Interviewer: The target is an Lrp/AsnC family transcriptional regulator from Sinirhodobacter: MRCVFVQFRCQPGKTYEVADAIYEREVVSELYSTSGDFDLIAKVYVPDEADVGHFLNETLFDIPGIARTLTTMTFRAF

The starting antibody Fv, numbered sequentially along each chain, is: VH: EVQLVESGGGLVQPGGSLRLSCAASGFIFSIFSMSWVRQAPGKGLEWVATILNLRGRTYYLDSVKGRFTISRDSSKNTLYLQMNSLRAEDTAVYYCAPSHYYAIYYWGQGTLVTVSS VL: DIQMTQSPSSLSASVGDRVTITCKASQNIRSYVAWYQQKPGKAPKTLIYLASYLKTGVPSRFSGSGSGTDFTLTISSLQPEDFATYFCLQGYDYPWTFGQGTKVEIK

Predicted starting complex, target first:
């Protein structure tokens, strides 16, 4: 499993709704509200053999109320 | 190596109670939602309950709602199933079943629950 | 509740045969299907998740395909250790539901 972080900017008034939907997705290990340009950050474990973009589109990015996302790839834990 | 060790099965009369435990190791417990899956002798597989890894939301098979309670203790890496008001149709092998990716990802070896007079 | 209709319920095959097992969902479940192998007296073993992803350590002769309602498990060249019962599972919605199983027997 590969660890990635996904930040979500939600449409106005939709952050609670988006967060509740993310909690239901069997791919997310941690979810936090954040300040700044994004509303939420999720820790996601992606199968080693998967295309990360395709995987996230299939499992997370279909949630209504997401305005934009930023995915941060990781390579090594220190 | 992933290890899942179920315990707490046995013979019980109808209306009785049992508490199943599953001690988990060899993976990061907090990543996985945890499930129980059962199999009656000579029958197929039946999902029983899930507790999600985030916020601990629970889901149950309709026939066990109100009788069974799934819980987890992340400090002990342990999953539980409290089974009350047991019926003959609850007789099965119960598998500890960590889930991820909308699937049972790992399986324990199972513990037998027998409900009979 | 989502029903998973698995077929055939049993089949006989020889070592080296190509084996195909299907599951049909009663509604669109995207790709949220997993496949399991179970030998008598043993716990199930996960083969495939998300319709087509092979779990680490599973032989490459196993493959999965499909999306929507129709899903297939394929064993490209059956081996002696592959004689078992196979189950599909949908994880799209609660309650999660298994297919009835397919017993693969030696011919």
């Amino acid at each position: 499993m590969r660890c990635v972080f996904v930040q979500f900017r939600c449409q106005p008034g939709k952050t609670y709704e988006v967060a509740d939907a993310i909690y239901e997705r069997e791919v997310v290990s941690e979810l936090y509200s954040t300040s700044g340009d994004f509303d939420l950050i999720a820790k996601v474990y992606v199968p080693d053999e998967a295309d990360v973009g395709h995987f996230l589109n299939e499992t997370l990015f279909d949630i209504p109320g997401i305005a934009r996302t930023l995915t941060t790839m990781t390579f090594r834990a220190f | 190596e992933v290890q899942l060790v179920e315990s707490g099965g046995g013979l019980v009369q109808p209306g009785g109670s049992l508490r199943l435990s599953c001690a988990a190791s060899g993976f990061i417990f907090s990543i996985f939602s945890m499930s129980w899956v059962r199999q009656a002798p000579g029958k197929g597989l039946e999902w029983v309950a899930t507790i999600l890894n985030l916020r601990g939301r629970t889901y149950y098979l309709d026939s066990v709602k109100g009788r069974f309670t799934i819980s987890r203790d992340s400090s002990k890496n342990t999953l539980y199933l409290q089974m009350n008001s047991l019926r003959a149709e609850d007789t099965a092998v119960y598998y500890c079943a960590p889930s991820h990716y909308y699937a049972i990802y790992y399986w324990g070896q199972g513990t037998l629950v027998t409900v009979s007079s | 509740d989502i029903q998973m209709t698995q077929s055939p319920s049993s089949l006989s095959a020889s070592v080296g045969d190509r084996v195909t097992i299907t599951c049909k969902a009663s509604q669109n479940i995207r790709s949220y299907v997993a496949w399991y192998q179970q030998k008598p007296g043993k716990a199930p073993k996960t083969l495939i998740y998300l319709a087509s992803y092979l779990k680490t350590g599973v032989p490459s002769r196993f493959s999965g395909s499909g999306s929507g309602t129709d899903f297939t498990l394929t064993i490209s060249s059956l081996q002696p250790e592959d004689f078992a019962t196979y189950f599909c599972l949908q994880g799209y919605d609660y309650p999660w539901t298994f297919g009835q199983g397919t017993k693969v027997e030696i011919k």

Designer: Every structure and binding outcome here is computed, not measured.

Interviewer: How do you rate heavy T50L with light Y53H for affinity?

Designer: Null, by prediction. Heavy L50 only grazes target E26. Light H53 still rests on target P47 but gives up the tyrosine's contacts with E49 and A50. The starting design remains our template.

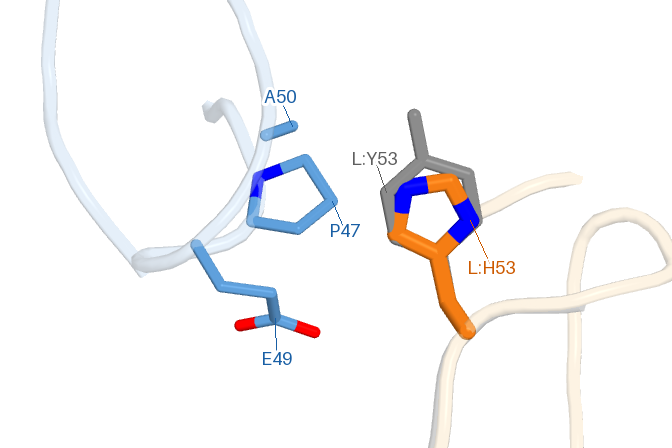
Light Y53H beside target P47, E49 and A50, with the old side chain gray, the new one orange and target residues blue. In every panel, a dashed line is a polar contact in that particular model; the description keeps to bonds found in a majority of the models.

Interviewer: Would you expect heavy H100L with heavy Y101W to bind less well than the template?

Designer: No, better binding is expected. Heavy L100 keeps target M1 while letting go of E26 and V27. Heavy W101 retains the tyrosine's backbone hydrogen bonds and its packing against target M1, V27, Y45, P47 and F55, and adds V46. The larger ring may fill this hydrophobic patch better, though the substitutions share the credit. Both enter the template.

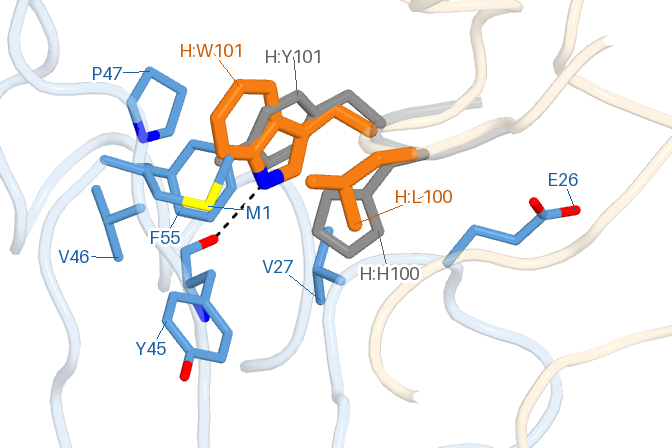
Heavy Y101W and H100L with target M1, E26, V27, Y45, V46, P47 and F55.

Interviewer: In the model, does heavy Y102L tighten or loosen the complex?

Designer: Neither, appreciably. Leucine stays against target R25 and E26 but no longer reaches V27 or T59, which suggests the ring is dispensable at this stage. The template keeps tyrosine.

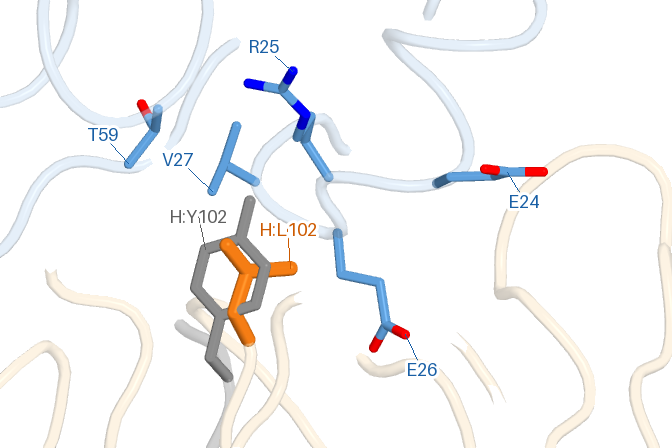
Heavy Y102L near target R25, E26, V27 and T59.

Interviewer: How do you categorise light Y32R?

Designer: As affinity-enhancing in the prediction. The tyrosine hydrogen-bonds to the backbone of target E58. Arginine does too, adding a bond to the target's T59 backbone and a salt bridge with D62, which light R30 relinquishes. A long, positive side chain seems to suit this acidic patch despite target R25 nearby. It is carried forward.

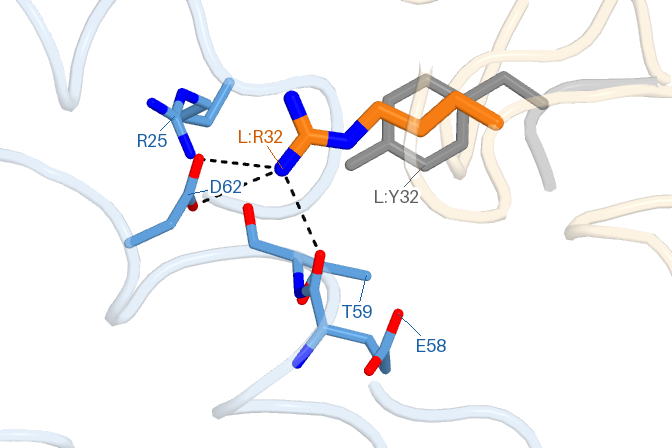
Light Y32R among target R25, E58, T59 and D62.

Interviewer: What does light S31A with light W96Y do to affinity?

Designer: It is predicted to raise it. Light A31 trades serine's hydrogen bond to target E58 for a backbone one, plus packing. Light Y96 hydrogen-bonds to target E26, where tryptophan only packs. A hydroxyl plausibly suits that carboxylate better, but neither substitution is isolated. This candidate becomes the template.

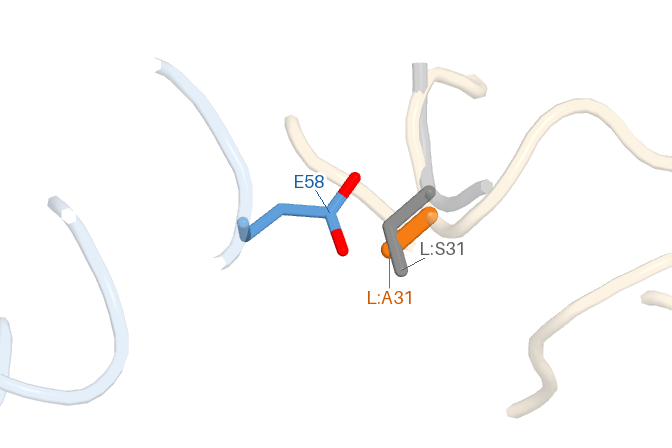
Light S31A next to target E58.

Interviewer: Is heavy L52N with heavy Y59H positive, negative or null for affinity?

Designer: Null is the prediction. Heavy N52 swaps packing on target E24 for a bond to the Y23 backbone, and heavy H59 preserves the bond to E24. Light Y94 and Y96 lose their bonds to target E26, so gains and losses may cancel. The template stands.

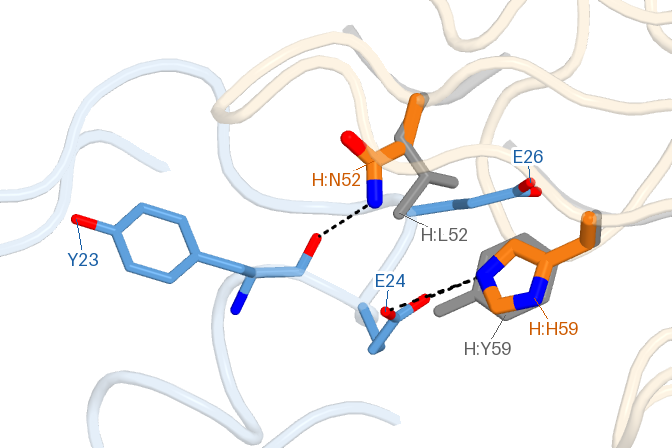
Heavy L52N and Y59H with target Y23, E24 and E26.

Interviewer: Would you anticipate weaker binding from heavy Y102H with light Y49L?

Designer: Yes, far weaker binding is predicted. Heavy H102 holds target R25 but loses E26, V27 and T59. Light L49 loses the tyrosine's packing on target P47 and its hydrogen bond to E49. Either retreat could be responsible, and neither substitution is kept.

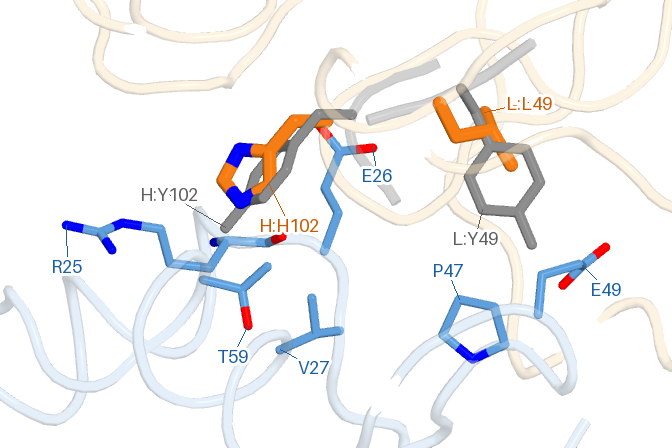
Heavy Y102H and light Y49L with target R25, E26, V27, P47, E49 and T59.

Interviewer: Does heavy Y102E with light Y49V tighten or loosen the modelled complex?

Designer: It loosens it. Heavy E102 packs only against target R25 and E26, while light V49 falls short of target P47 and E49. Since leucine at heavy 102 is tolerated with similar contacts, I suspect the loss of light Y49, although an acid beside target E26 could also hurt. The template is unchanged.

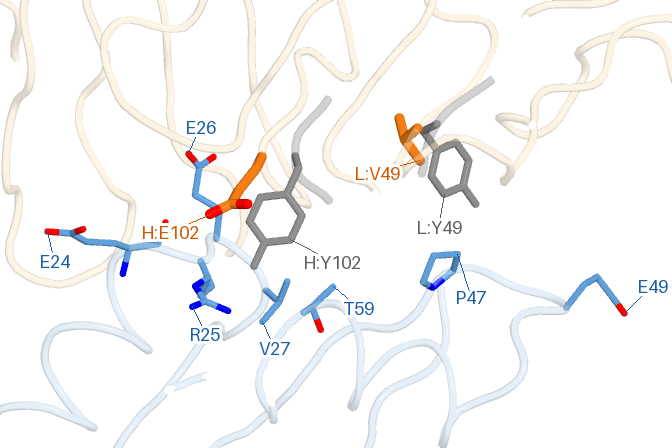
Heavy Y102E and light Y49V with target R25, E26, V27, P47, E49 and T59.

Interviewer: Which category does heavy L100R fall into?

Designer: Affinity-reducing, as computed. Arginine leaves target M1 for V27, packing there and bonding to its backbone. Meanwhile heavy W101 loses its packing on target Y45 and V46, so the long, charged newcomer may unsettle its neighbour. Leucine stays.

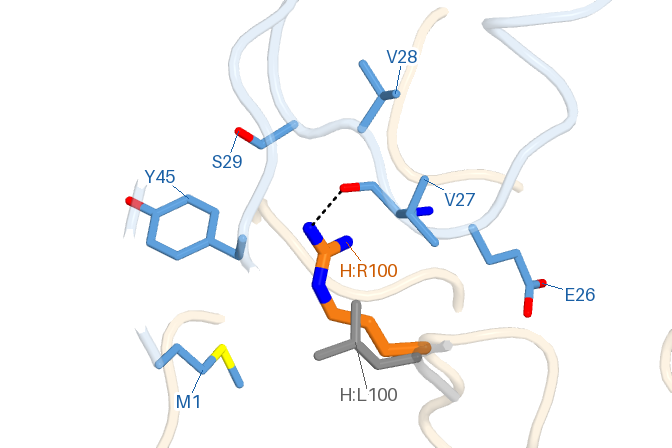
Heavy L100R near target M1, E26, V27 and Y45.

Interviewer: What happens to affinity with heavy L52I and light R32F?

Designer: Predicted affinity drops sharply. Heavy I52 leaves target E24 and merely brushes Y23 and E26. Light F32 lies against target E58 and T59, but cannot replace the salt bridges that arginine makes with E58 and D62 in the current template. Lost charge pairing is a likely contributor. The candidate is dropped.

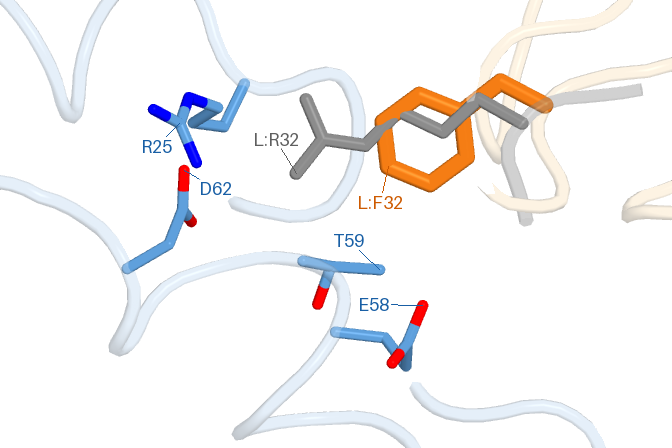
Light R32F among target R25, E58, T59 and D62.

Interviewer: How do you rate heavy S30D?

Designer: Most likely null for predicted affinity. Neither serine nor aspartate makes lasting contact with the target, so the new charge apparently has little to act on. Serine remains.

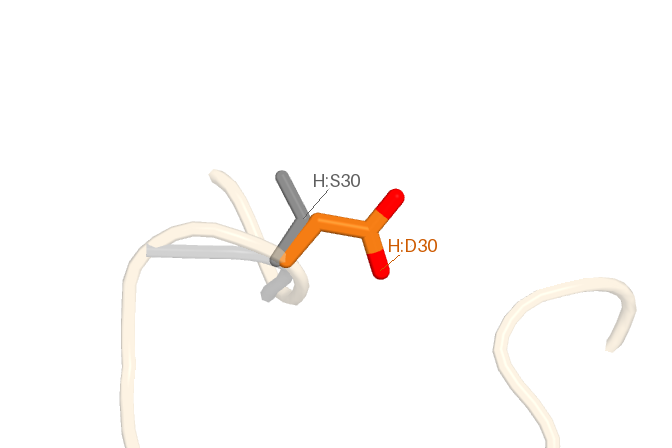
Heavy S30D, with no target residue close enough to be drawn.

Interviewer: Should heavy S99Y with heavy W101Y bind less well than the template?

Designer: Yes, weaker binding is expected. Heavy Y99 leans on target E26 instead of hydrogen-bonding to it, and heavy Y101 gives up target V46. That fits a preference for a small donor at the first position and a larger ring at the second, without separating them. Neither is adopted.

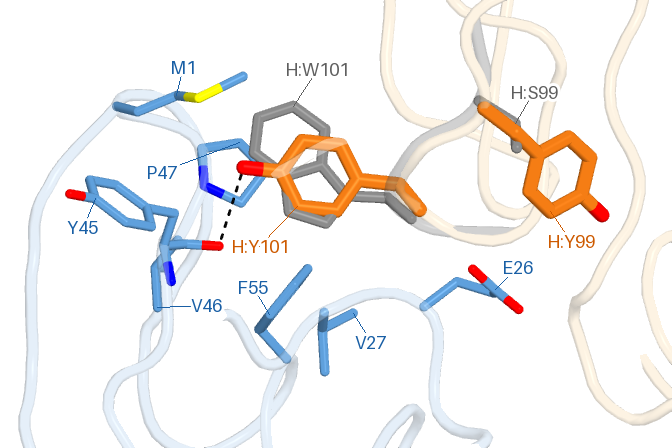
Heavy W101Y and S99Y with target M1, E26, V27, Y45, V46, P47 and F55.

Interviewer: In the model, do heavy S33L and heavy N53Y tighten or loosen the complex?

Designer: They loosen it greatly. Heavy Y53 forfeits asparagine's bond to the target V28 backbone and scarcely reaches S29. Heavy L33 still packs against target E26, but heavy S99 and light Y94 lose their bonds to that glutamate. Extra bulk may disrupt these polar contacts. The template holds.

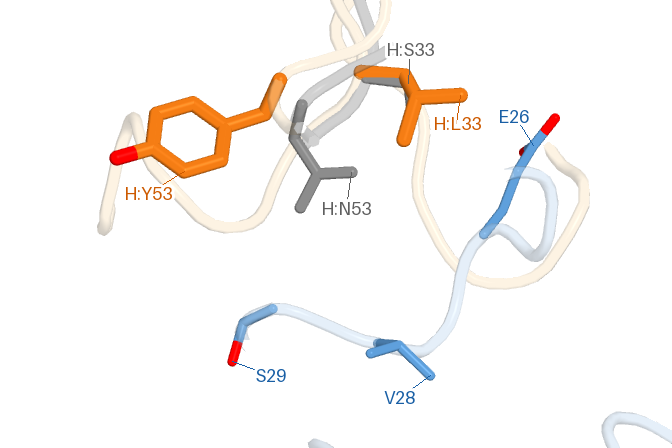
Heavy S33L and N53Y beside target E26, V28 and S29.

Interviewer: How would you classify heavy F32Y?

Designer: As affinity-neutral in the model. Phenylalanine has no stable target contact in the template, and tyrosine only skims target M1. It is not carried forward.

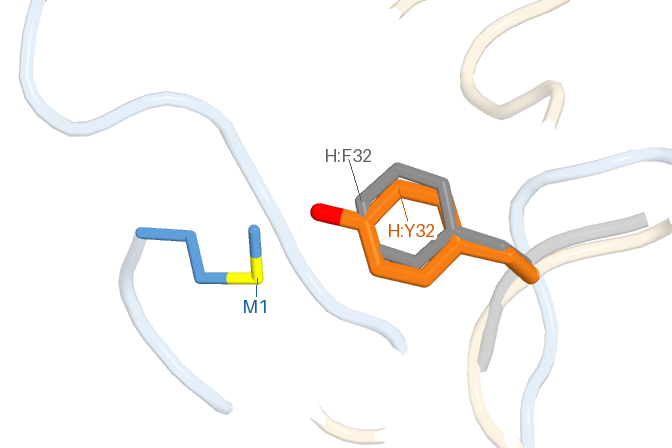
Heavy F32Y near target M1.

Interviewer: What does heavy L52I with light R32K do to affinity?

Designer: It reduces predicted affinity. Heavy I52 again loses target E24. Light K32 stays near the like-charged target R25, yet makes none of arginine's bonds to E58 or D62. Charge alone may be insufficient without arginine's reach and forked tip, though the heavy substitution clouds that inference. Both are set aside.

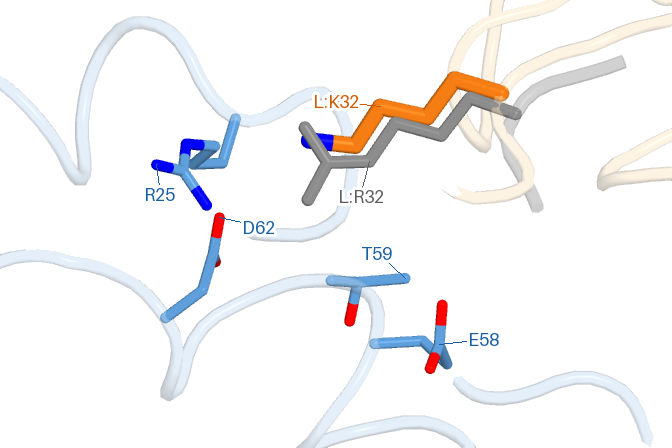
Light R32K among target R25, E58, T59 and D62.

Interviewer: What is your rating for heavy L100M with light R32G?

Designer: Strongly negative for predicted affinity. Heavy M100 sits against target M1 as leucine does, whereas light G32 loses all of arginine's target contacts. Glycine is the likelier cause, though it is not isolated. Neither enters the template.

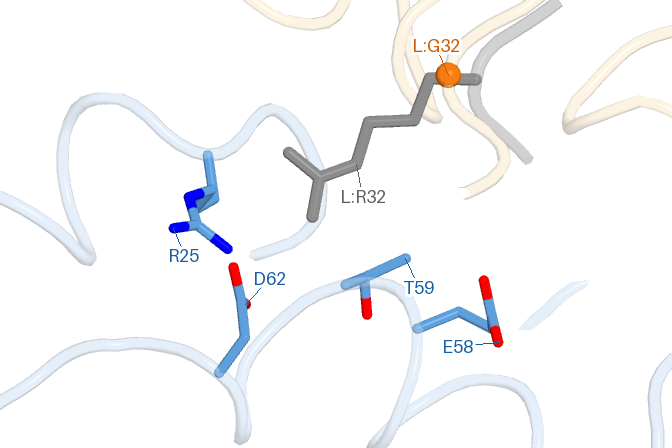
Light R32G with target R25, E58, T59 and D62.

Interviewer: Would you expect light R32Y alone to weaken binding?

Designer: Yes, weaker binding is predicted. Tyrosine keeps the bond to the target E58 backbone but loses the salt bridges with E58 and D62. This reversion isolates the position and supports the idea that those bridges matter. Arginine stays.

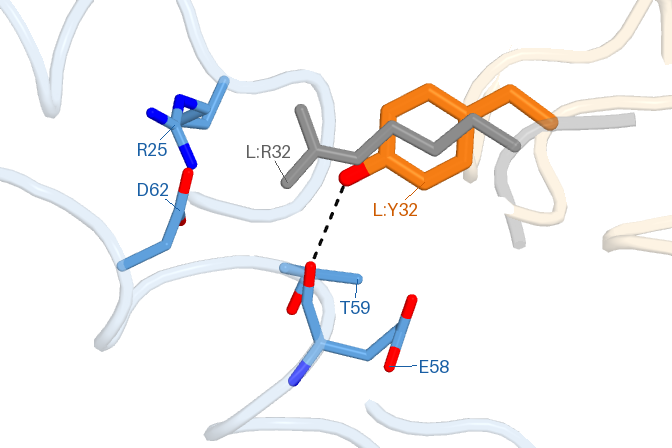
Light R32Y beside target R25, E58, T59 and D62.

Interviewer: Does heavy R55E with heavy Y59R tighten or loosen the complex?

Designer: Neither; modelled binding is about the same. Heavy E55 keeps its packing on target Y23 but loses the salt bridge with D20. Heavy R59 turns a hydrogen bond to target E24 into a salt bridge, perhaps compensating. The template is retained.

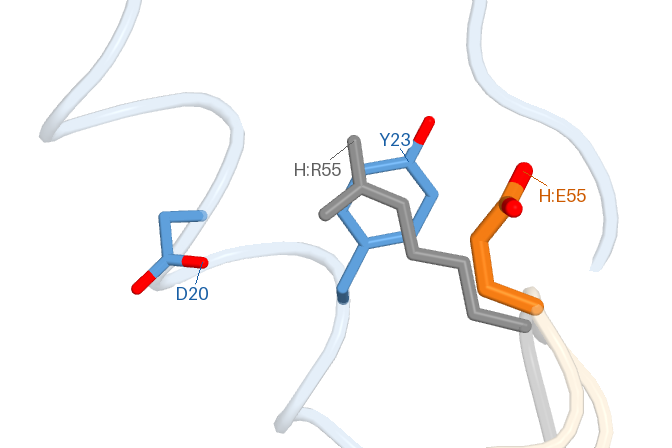
Heavy R55E next to target D20 and Y23.

Interviewer: Which design is best overall?

Designer: The one carrying heavy H100L and Y101W with light S31A, Y32R and W96Y, predicted to bind far better than the start: VH: EVQLVESGGGLVQPGGSLRLSCAASGFIFSIFSMSWVRQAPGKGLEWVATILNLRGRTYYLDSVKGRFTISRDSSKNTLYLQMNSLRAEDTAVYYCAPSLWYAIYYWGQGTLVTVSS VL: DIQMTQSPSSLSASVGDRVTITCKASQNIRARVAWYQQKPGKAPKTLIYLASYLKTGVPSRFSGSGSGTDFTLTISSLQPEDFATYFCLQGYDYPYTFGQGTKVEIK

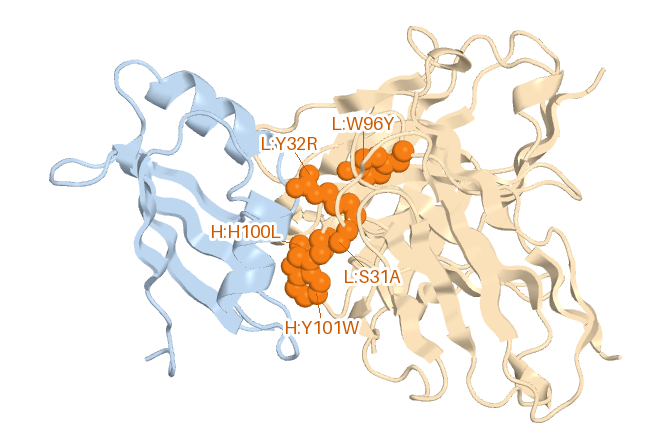
The whole final complex, with the target pale blue, the binder pale orange and side chains that differ from the start as orange spheres.

Interviewer: So what does this target want from a binder?

Designer: The predictions most clearly favor arginine at light 32, paired with target E58 and D62. From paired substitutions, they also favor tryptophan at heavy 101 on the target's hydrophobic patch around V27, V46 and F55, with leucine at heavy 100 against target M1. Target E26 appears to want hydroxyl donors, supplied by heavy S99 and light Y94 and Y96.

They favor keeping light Y49 against target P47 and E49, and small polar residues at heavy 33 and 53, again on paired evidence. The contacts with target D20 and E24 seem more forgiving. The predictions argue against arginine at heavy 100, bulky residues in place of the serines around target E26, and giving up light R32, probably even for lysine.